An arginine projects from a helix of DNA primase from Nitrosopumilales, beside loops that mix greasy and charged side chains. This patch is the target site for a 68-residue minibinder. Every structure and binding effect described here comes from computation, and none from measurement.

Target sequence, possibly a single domain: MEELTPQRVADILKDATKDIKQQTTEPKKVSEVDKQLADATSKVYNDLNETLEAVGLDSNNEQLFKVPISELVDKLSTQTGIKYLILDGIITQRLLDGANQSGIEYIVGHRIANVSNSDGVILKTFTELGIT

Starting binder: SSSSSSNVDGIIYYVADAVAKELKKNGATAEDAISAAISKAKQVIGDMTEEDEKVAKDIVEFVVKRIF

Predicted starting complex, target first:
């Protein structure tokens, strides 16, 4: 057996990947989510930016609502069918808790405040999506 | 009570916007607007945890920088 077998190379690459990051995060998977979010976000970003408003989109990227962020958590308690939440503001734990209870899958904002647990909701910033 | 638990962030956004616009008109600095907005938010909301204060600072800074 030579020192550099196919199995040995696979083991080295596997270990390096595991040491760098947790198993649930993949570059390819993130890229596909980023493309979906960027497409949905770009449709509303120019009308949303600098307004302090939030937009909820359904699974067809159709706008369900647009409300001031000051009213957003209350809106989430009554609205159904939201897949994407896009806001001209900061993603907080309270917003995430409200979004999770409403079945929202994705939230996009300017910044993520010190959120301790995303509860399976995908959080992104406009910068991560390449939107300026 | 129920208003303090569910709409804290919304109150902070509203207060930060109103305070920052008023102080900018009066020639105050952004730092003054941040401090005043946090103080006003505490008055309106009441008891704030350490985590609530961190969130309030983040939101106020975001709003003030947009206005100033």
């Amino acid at each position: 057996m030579e020192e550099l077998t196919p199995q040995r190379v696979a083991d080295i690459l596997k270990d390096a990947t595991k040491d760098i990051k947790q198993q649930t995060t993949e570059p390819k998977k993130v890229s596909e989510v980023d493309k979906q979010l960027a497409d949905a976000t770009s449709k509303v970003y120019n009308d949303l930016n600098e307004t302090l408003e939030a937009v909820g989109l359904d699974s067809n990227n159709e706008q369900l609502f647009k409300v001031p962020i000051s009213e957003l958590v209350d809106k989430l308690s009554t609205q159904t069918g939201i897949k994407y939440l896009i806001l001209d503001g900061i993603i907080t734990q309270r917003l995430l808790d409200g979004a999770n209870q409403s079945g929202i899958e994705y939230i996009v904002g300017h910044r993520i405040a010190n959120v301790s647990n995303s509860d399976g909701v995908i959080l992104k910033t406009f910068t991560e999506l390449g939107i300026t | 009570s129920s208003s303090s638990s569910s709409n804290v962030d919304g109150i902070i956004y509203y207060v930060a916007d109103a305070v920052a616009k008023e102080l900018k008109k009066n020639g105050a600095t952004a730092e003054d607007a941040i401090s005043a907005a946090i103080s006003k938010a505490k008055q309106v909301i009441g008891d704030m945890t350490e985590e609530d204060e961190k969130v309030a600072k983040d939101i106020v800074e975001f709003v003030v920088k947009r206005i100033f």

That arginine is the target's R94. The binder faces the site with its first and third helices. Each variant is compared with the parent, the best design so far, and substitutions are always in the binder.

## Tryptophan at 62

The binder's F62 nestles among the target's L52, D88, G89, I90 and H110. Does F62W strengthen or weaken the complex? It is predicted to weaken it, so the parent stays. Tryptophan touches the same residues, which leaves the loss unexplained, though its larger ring may fit less comfortably.

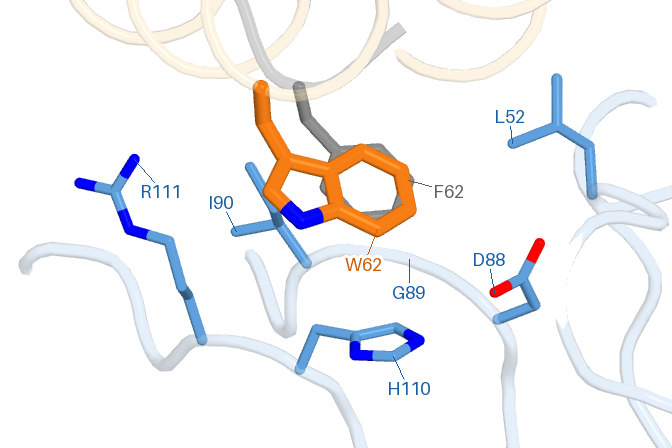
F62W beside the target's L52, D88, I90 and H110, with the old side chain gray, the new one orange and target residues blue. Dashes in these pictures mark polar contacts in a single prediction; the text counts only contacts that most of the models share.

## Positions 6, 42 and 57

The binder's S6 grazes the target's V73 and D74, while its K42 and K57 have no steady partners. Does binding survive S6D, K42R and K57V intact? Yes, and it is predicted to improve, making this the new parent.

The binder's D6 brushes the target's V73 and R94; the other substituted residues stay clear. Hydrogen bonds form from binder N7 to the target's S70 backbone and from the binder's D58 backbone to target R111. Binder D9 and D58 lose their salt bridges to R94 and R111, respectively. No single substitution can claim the gain.

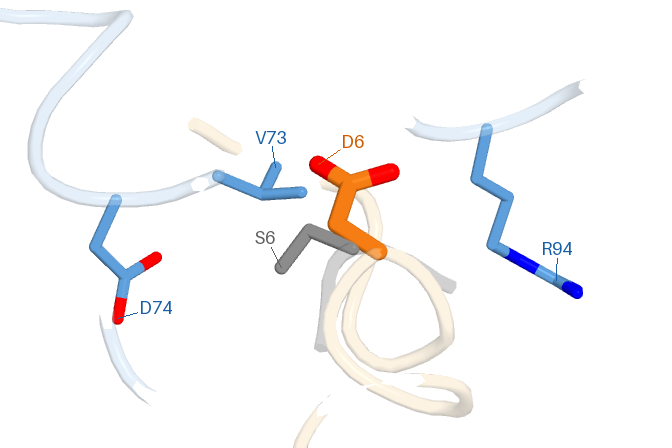
S6D near the target's V73, D74 and R94.

## Threonine at 13

The binder's Y13 rests on the target's L52 and I69 and hydrogen-bonds to its I90 backbone. Which word fits binding with Y13T, stronger or weaker? Weaker, by prediction, and the parent stands. Threonine keeps only the I69 contact, probably because it is too short to reach the rest.

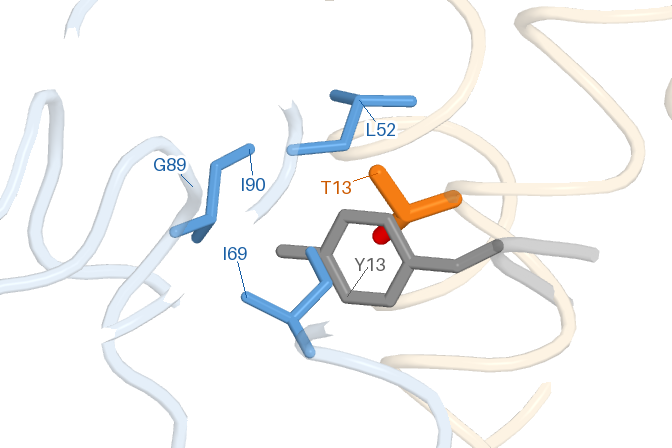
Y13T with the target's L52, I69, G89 and I90.

## Positions 6, 62 and 63

The binder's D6 skims the target's V73 and R94, F62 fills its pocket, and V63 leans on target L52. Are D6E, F62Y and V63F together favourable or unfavourable? Strongly unfavourable in the model, so they are dropped. The binder's F63 takes over the pocket, while Y62 moves toward the target's H110 and R111. The neighbouring rings may be competing for one space.

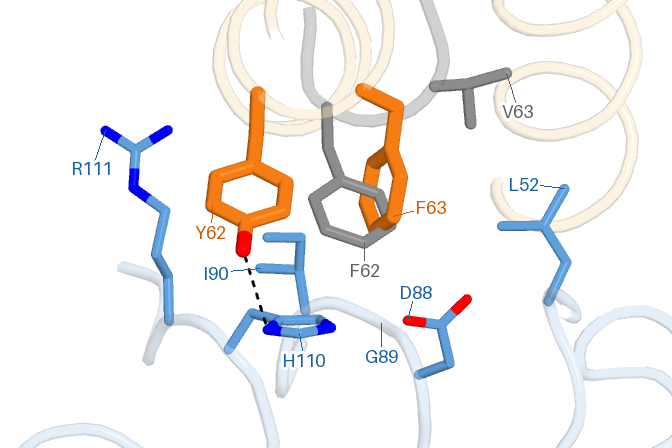
F62Y and V63F around the target's L52, I90, H110 and R111.

## Positions 17, 62 and 63

The binder's D17, F62 and V63 all touch the target's L52. Is combining D17Y, F62M and V63N harmful or helpful? Very harmful to predicted binding, and the parent remains. No reliable bound arrangement emerges. Disturbing so much packing around one leucine could be responsible.

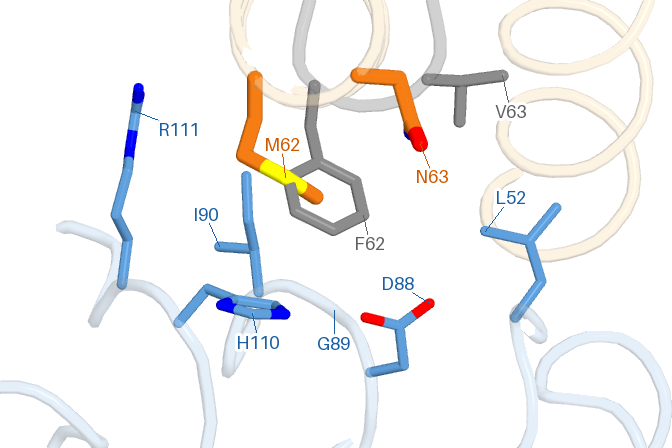
F62M and V63N with the target's L52, D88, I90 and H110.

## Positions 9, 17 and 66

The binder's D9 hydrogen-bonds to the target's T92 and lies against R94. Binder D17 touches target L52, and binder R66 meets target E50 and pairs with D88. What consequence do D9W, D17N and R66K have? Modelled binding becomes much weaker, and none is kept.

Lysine preserves the D88 salt bridge and asparagine still touches L52. Tryptophan loses the T92 hydrogen bond, and binder D52 loses its salt bridge to R94. That points toward position 9 without isolating it.

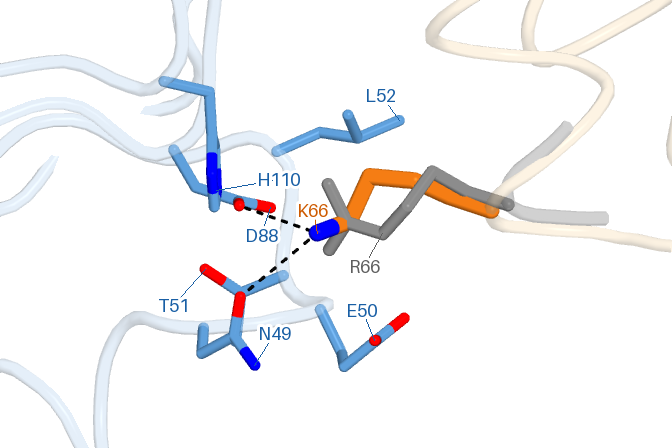
R66K near the target's N49, E50 and D88.

## Valine at 62

The binder's F62 spans the pocket from the target's L52 to H110. Does F62V strengthen or weaken the complex? The prediction is that it weakens it, so phenylalanine stays. Valine reaches only the target's I90. Since the larger tryptophan also falls short, size and shape seem to matter beyond greasiness.

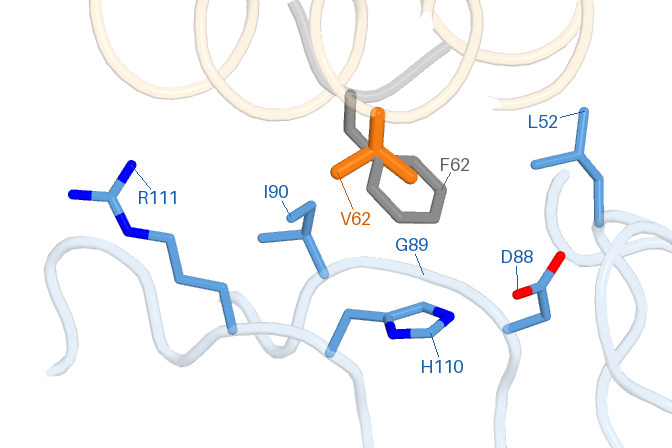
F62V among the target's L52, G89, I90 and H110.

## Arginine at 51

The binder's E51 only grazes the target's N114. Does binding survive the charge reversal E51R? Yes, it is predicted to stay about the same, and the parent is retained. Arginine settles against the target's Q93, but this peripheral contact apparently adds little.

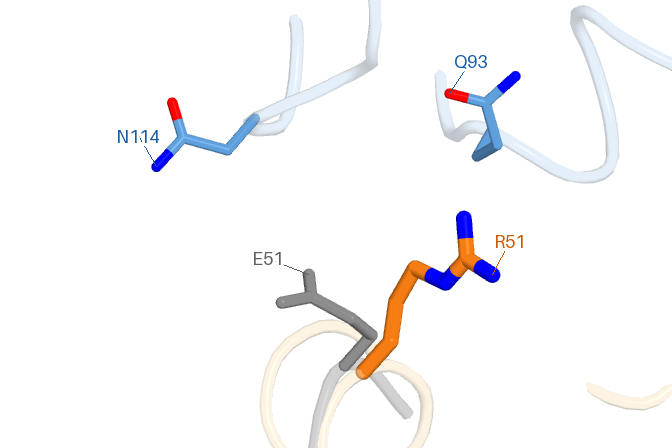
E51R with the target's Q93 and N114.

## Glutamate at 54

The binder's K54 has no lasting contact with the target. Is binding with K54E stronger or weaker? Neither; computed binding is about equal, and the parent continues. Glutamate also finds no partner, which probably explains the tolerance. The salt bridge from binder D9 to target R94 returns without evident benefit.

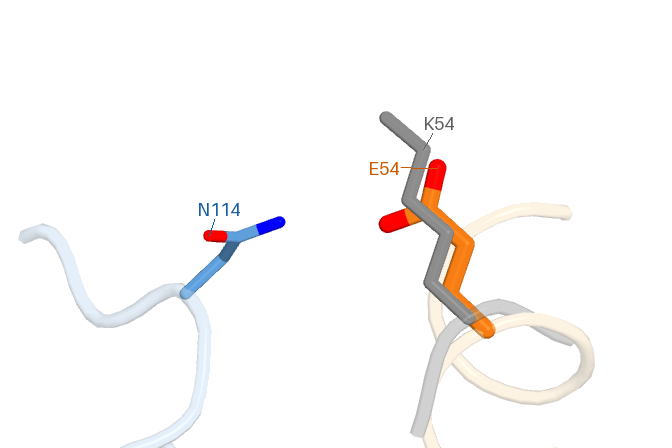
K54E and the target's N114.

## Positions 9, 63 and 66

The binder's D9 hydrogen-bonds to target T92, V63 touches target L52, and R66 pairs with target D88. Are D9N, V63A and R66K favourable or unfavourable? The prediction is sharply unfavourable, so all are discarded. The variant cannot be placed on the target with confidence. Losing a negative charge beside R94 and trimming a hydrophobic contact may both contribute.

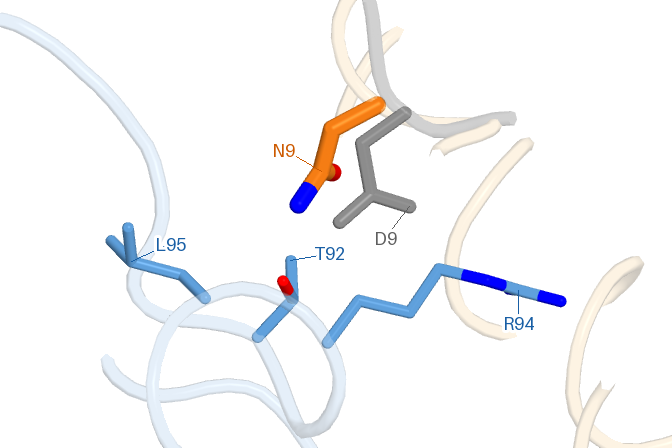
D9N, laid onto the parent's pose, near the target's T92, R94 and L95.

## Positions 7, 51 and 63

The binder's N7 hydrogen-bonds to the target's S70 backbone, E51 skims target N114, and V63 touches target L52. Is the combination N7D, E51P and V63F harmful or helpful? It is predicted to be very harmful and goes no further.

Aspartate loses the hydrogen bond, proline makes no steady contact, and phenylalanine again enters the pocket used by binder F62. Crowding is plausible, as is proline disrupting the third helix.

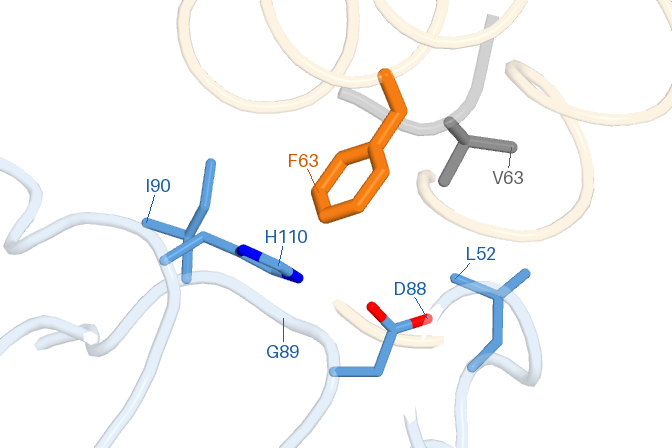
V63F beside the target's L52, G89, I90 and H110.

## Positions 9, 51 and 62

The binder's D9 engages target T92 and R94, E51 brushes target N114, and F62 occupies the pocket. What do D9N, E51R and F62W do to binding? It becomes far weaker in the model, and the parent holds.

Tryptophan keeps the pocket contacts, but asparagine scarcely reaches T92 or R94. Alone, E51R is neutral and F62W less damaging than this, so D9N likely adds to the loss.

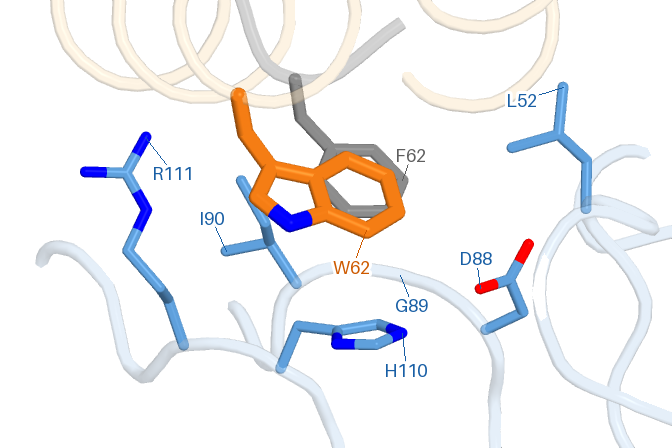
F62W amid the target's L52, D88, I90 and H110.

## Glutamate at 52

The binder's D52 forms a salt bridge with the target's R94. Does D52E strengthen or weaken the complex? Predicted binding weakens, so aspartate stays. The bridge survives, but the binder's D58 backbone loses its hydrogen bond to target R111. The longer side chain may nudge the third helix.

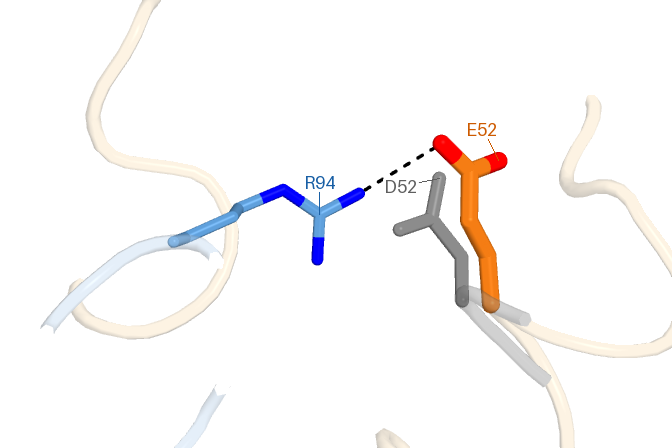
D52E with the target's R94.

## Positions 9, 52 and 58

The binder's D9 and D52 both meet target R94, and its D58 backbone hydrogen-bonds to target R111. Does binding survive D9T, D52Y and D58F intact? No, it is predicted to weaken greatly, and the parent is kept. No dependable pose is found, perhaps because these arginines lose their acidic neighbours together.

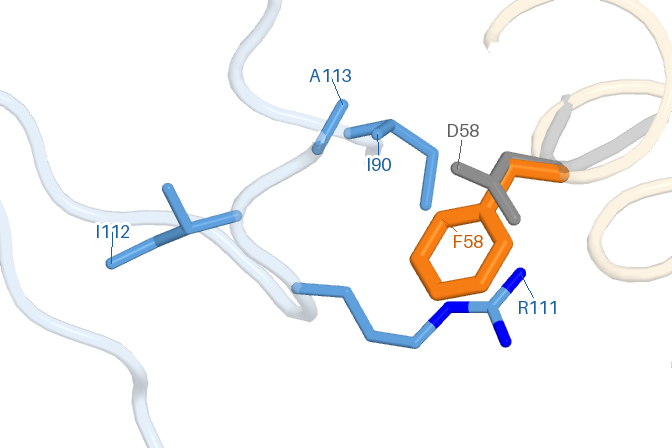
D58F, laid onto the parent's pose, near the target's I90, R111 and A113.

## Positions 8, 9 and 62

The binder's V8 and D9 lie against target R94, with D9 also bonding to T92, while binder F62 fills the pocket. Is binding with V8D, D9E and F62Y stronger or weaker? The model says weaker, so the parent carries on.

Glutamate keeps the T92 hydrogen bond and tyrosine adds one to target D88, but binder D8 loses touch with the target. The missing valine packing may contribute, though nothing isolates it.

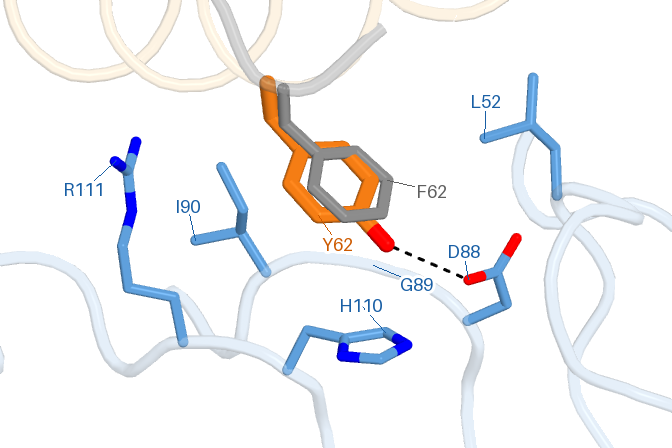
F62Y with the target's L52, D88, I90 and H110.

## Positions 6, 35 and 62

The binder's D6 grazes target V73 and R94, S35 has no steady partner, and F62 sits in the pocket. Are D6S, S35A and F62W favourable or unfavourable? Unfavourable, as computed, and they are set aside. Tryptophan keeps the pocket contacts, while binder V63 leaves target L52. The result resembles F62W alone, so it says little about the other substitutions.

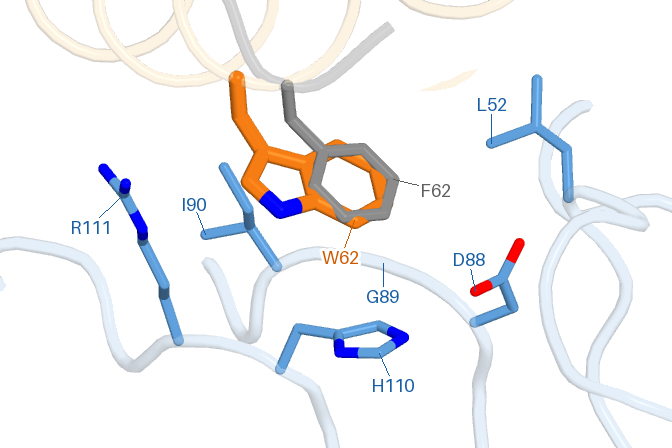
F62W against the target's L52, G89, I90 and H110.

## Alanine at 9

The binder's D9 hydrogen-bonds to the target's T92 and presses against T92 and R94. Is D9A harmful or helpful? Severely harmful to predicted binding, so aspartate remains. This substitution alone leaves no trustworthy pose. Alanine offers neither a side-chain hydrogen bond nor a negative charge, suggesting that the aspartate anchors the interface.

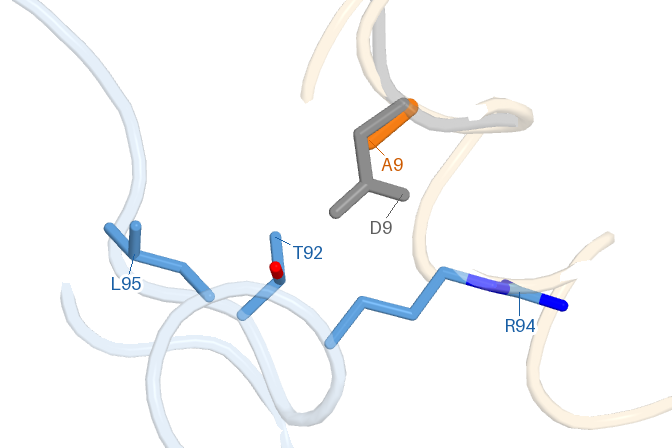
D9A, laid onto the parent's pose, beside the target's T92, R94 and L95.

## Asparagine at 66

The binder's R66 rests on the target's E50 and forms a salt bridge with D88. What consequence does R66N have? Essentially none for predicted binding, and the parent stays. Asparagine only skims the target's L52 and D88. Meanwhile, binder D9 regains its salt bridge to target R94, and binder Y13 touches target S70. Either the D88 bridge is worth little or these gains offset its loss.

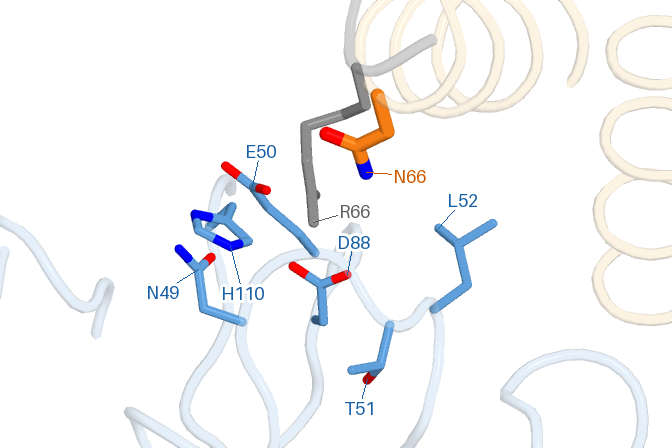
R66N near the target's E50, L52 and D88.

## Glutamine at 66

The binder's R66 still lies against target E50 and pairs with D88. Does R66Q strengthen or weaken the complex? It is predicted to strengthen it, and the variant becomes the parent.

Glutamine nestles against the target's E50 and L52 and hydrogen-bonds to D88. Binder D9 and Y13 gain the same contacts as with R66N, so the advantage probably comes from glutamine's longer reach.

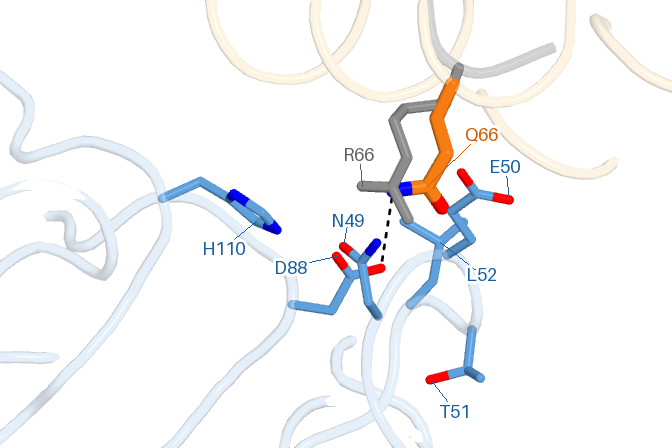
R66Q with the target's E50, L52 and D88.

## What this target wants

The best design carries S6D, K42R, K57V and R66Q. It has a confidently modelled interface and is predicted to bind far better than the start.

Final binder: SSSSSDNVDGIIYYVADAVAKELKKNGATAEDAISAAISKARQVIGDMTEEDEKVAVDIVEFVVKQIF

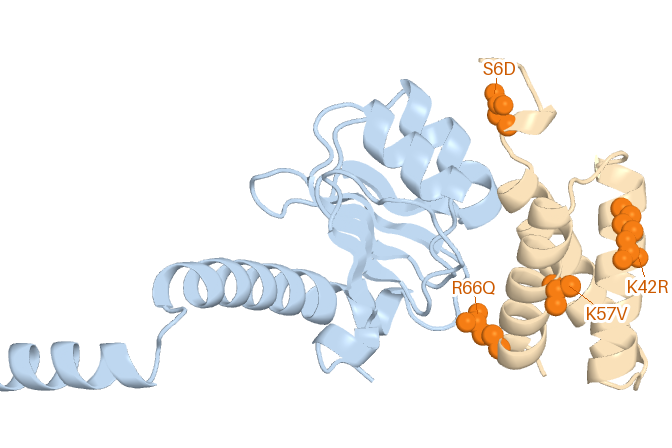
The final complex, with the target pale blue, the binder pale orange and side chains that differ from the start as orange spheres.

Around the target's T92 and R94, the predictions favor aspartate at binder positions 9 and 52, with V8 alongside. They favor tyrosine at binder 13 to reach the target's I90 backbone, and phenylalanine at binder 62 for the pocket between target L52 and H110. At binder 66, glutamine suits the target's D88 better than arginine or asparagine. The binder's N7, D17, D58 and V63 supply further contacts, though none is tested alone, while positions 51 and 54 tolerate charge reversal.

The predictions argue against removing the acid at binder position 9, shortening 13, lengthening 52, or making 62 larger or smaller. A second aromatic ring at 63 also looks risky, though it appears only alongside other substitutions.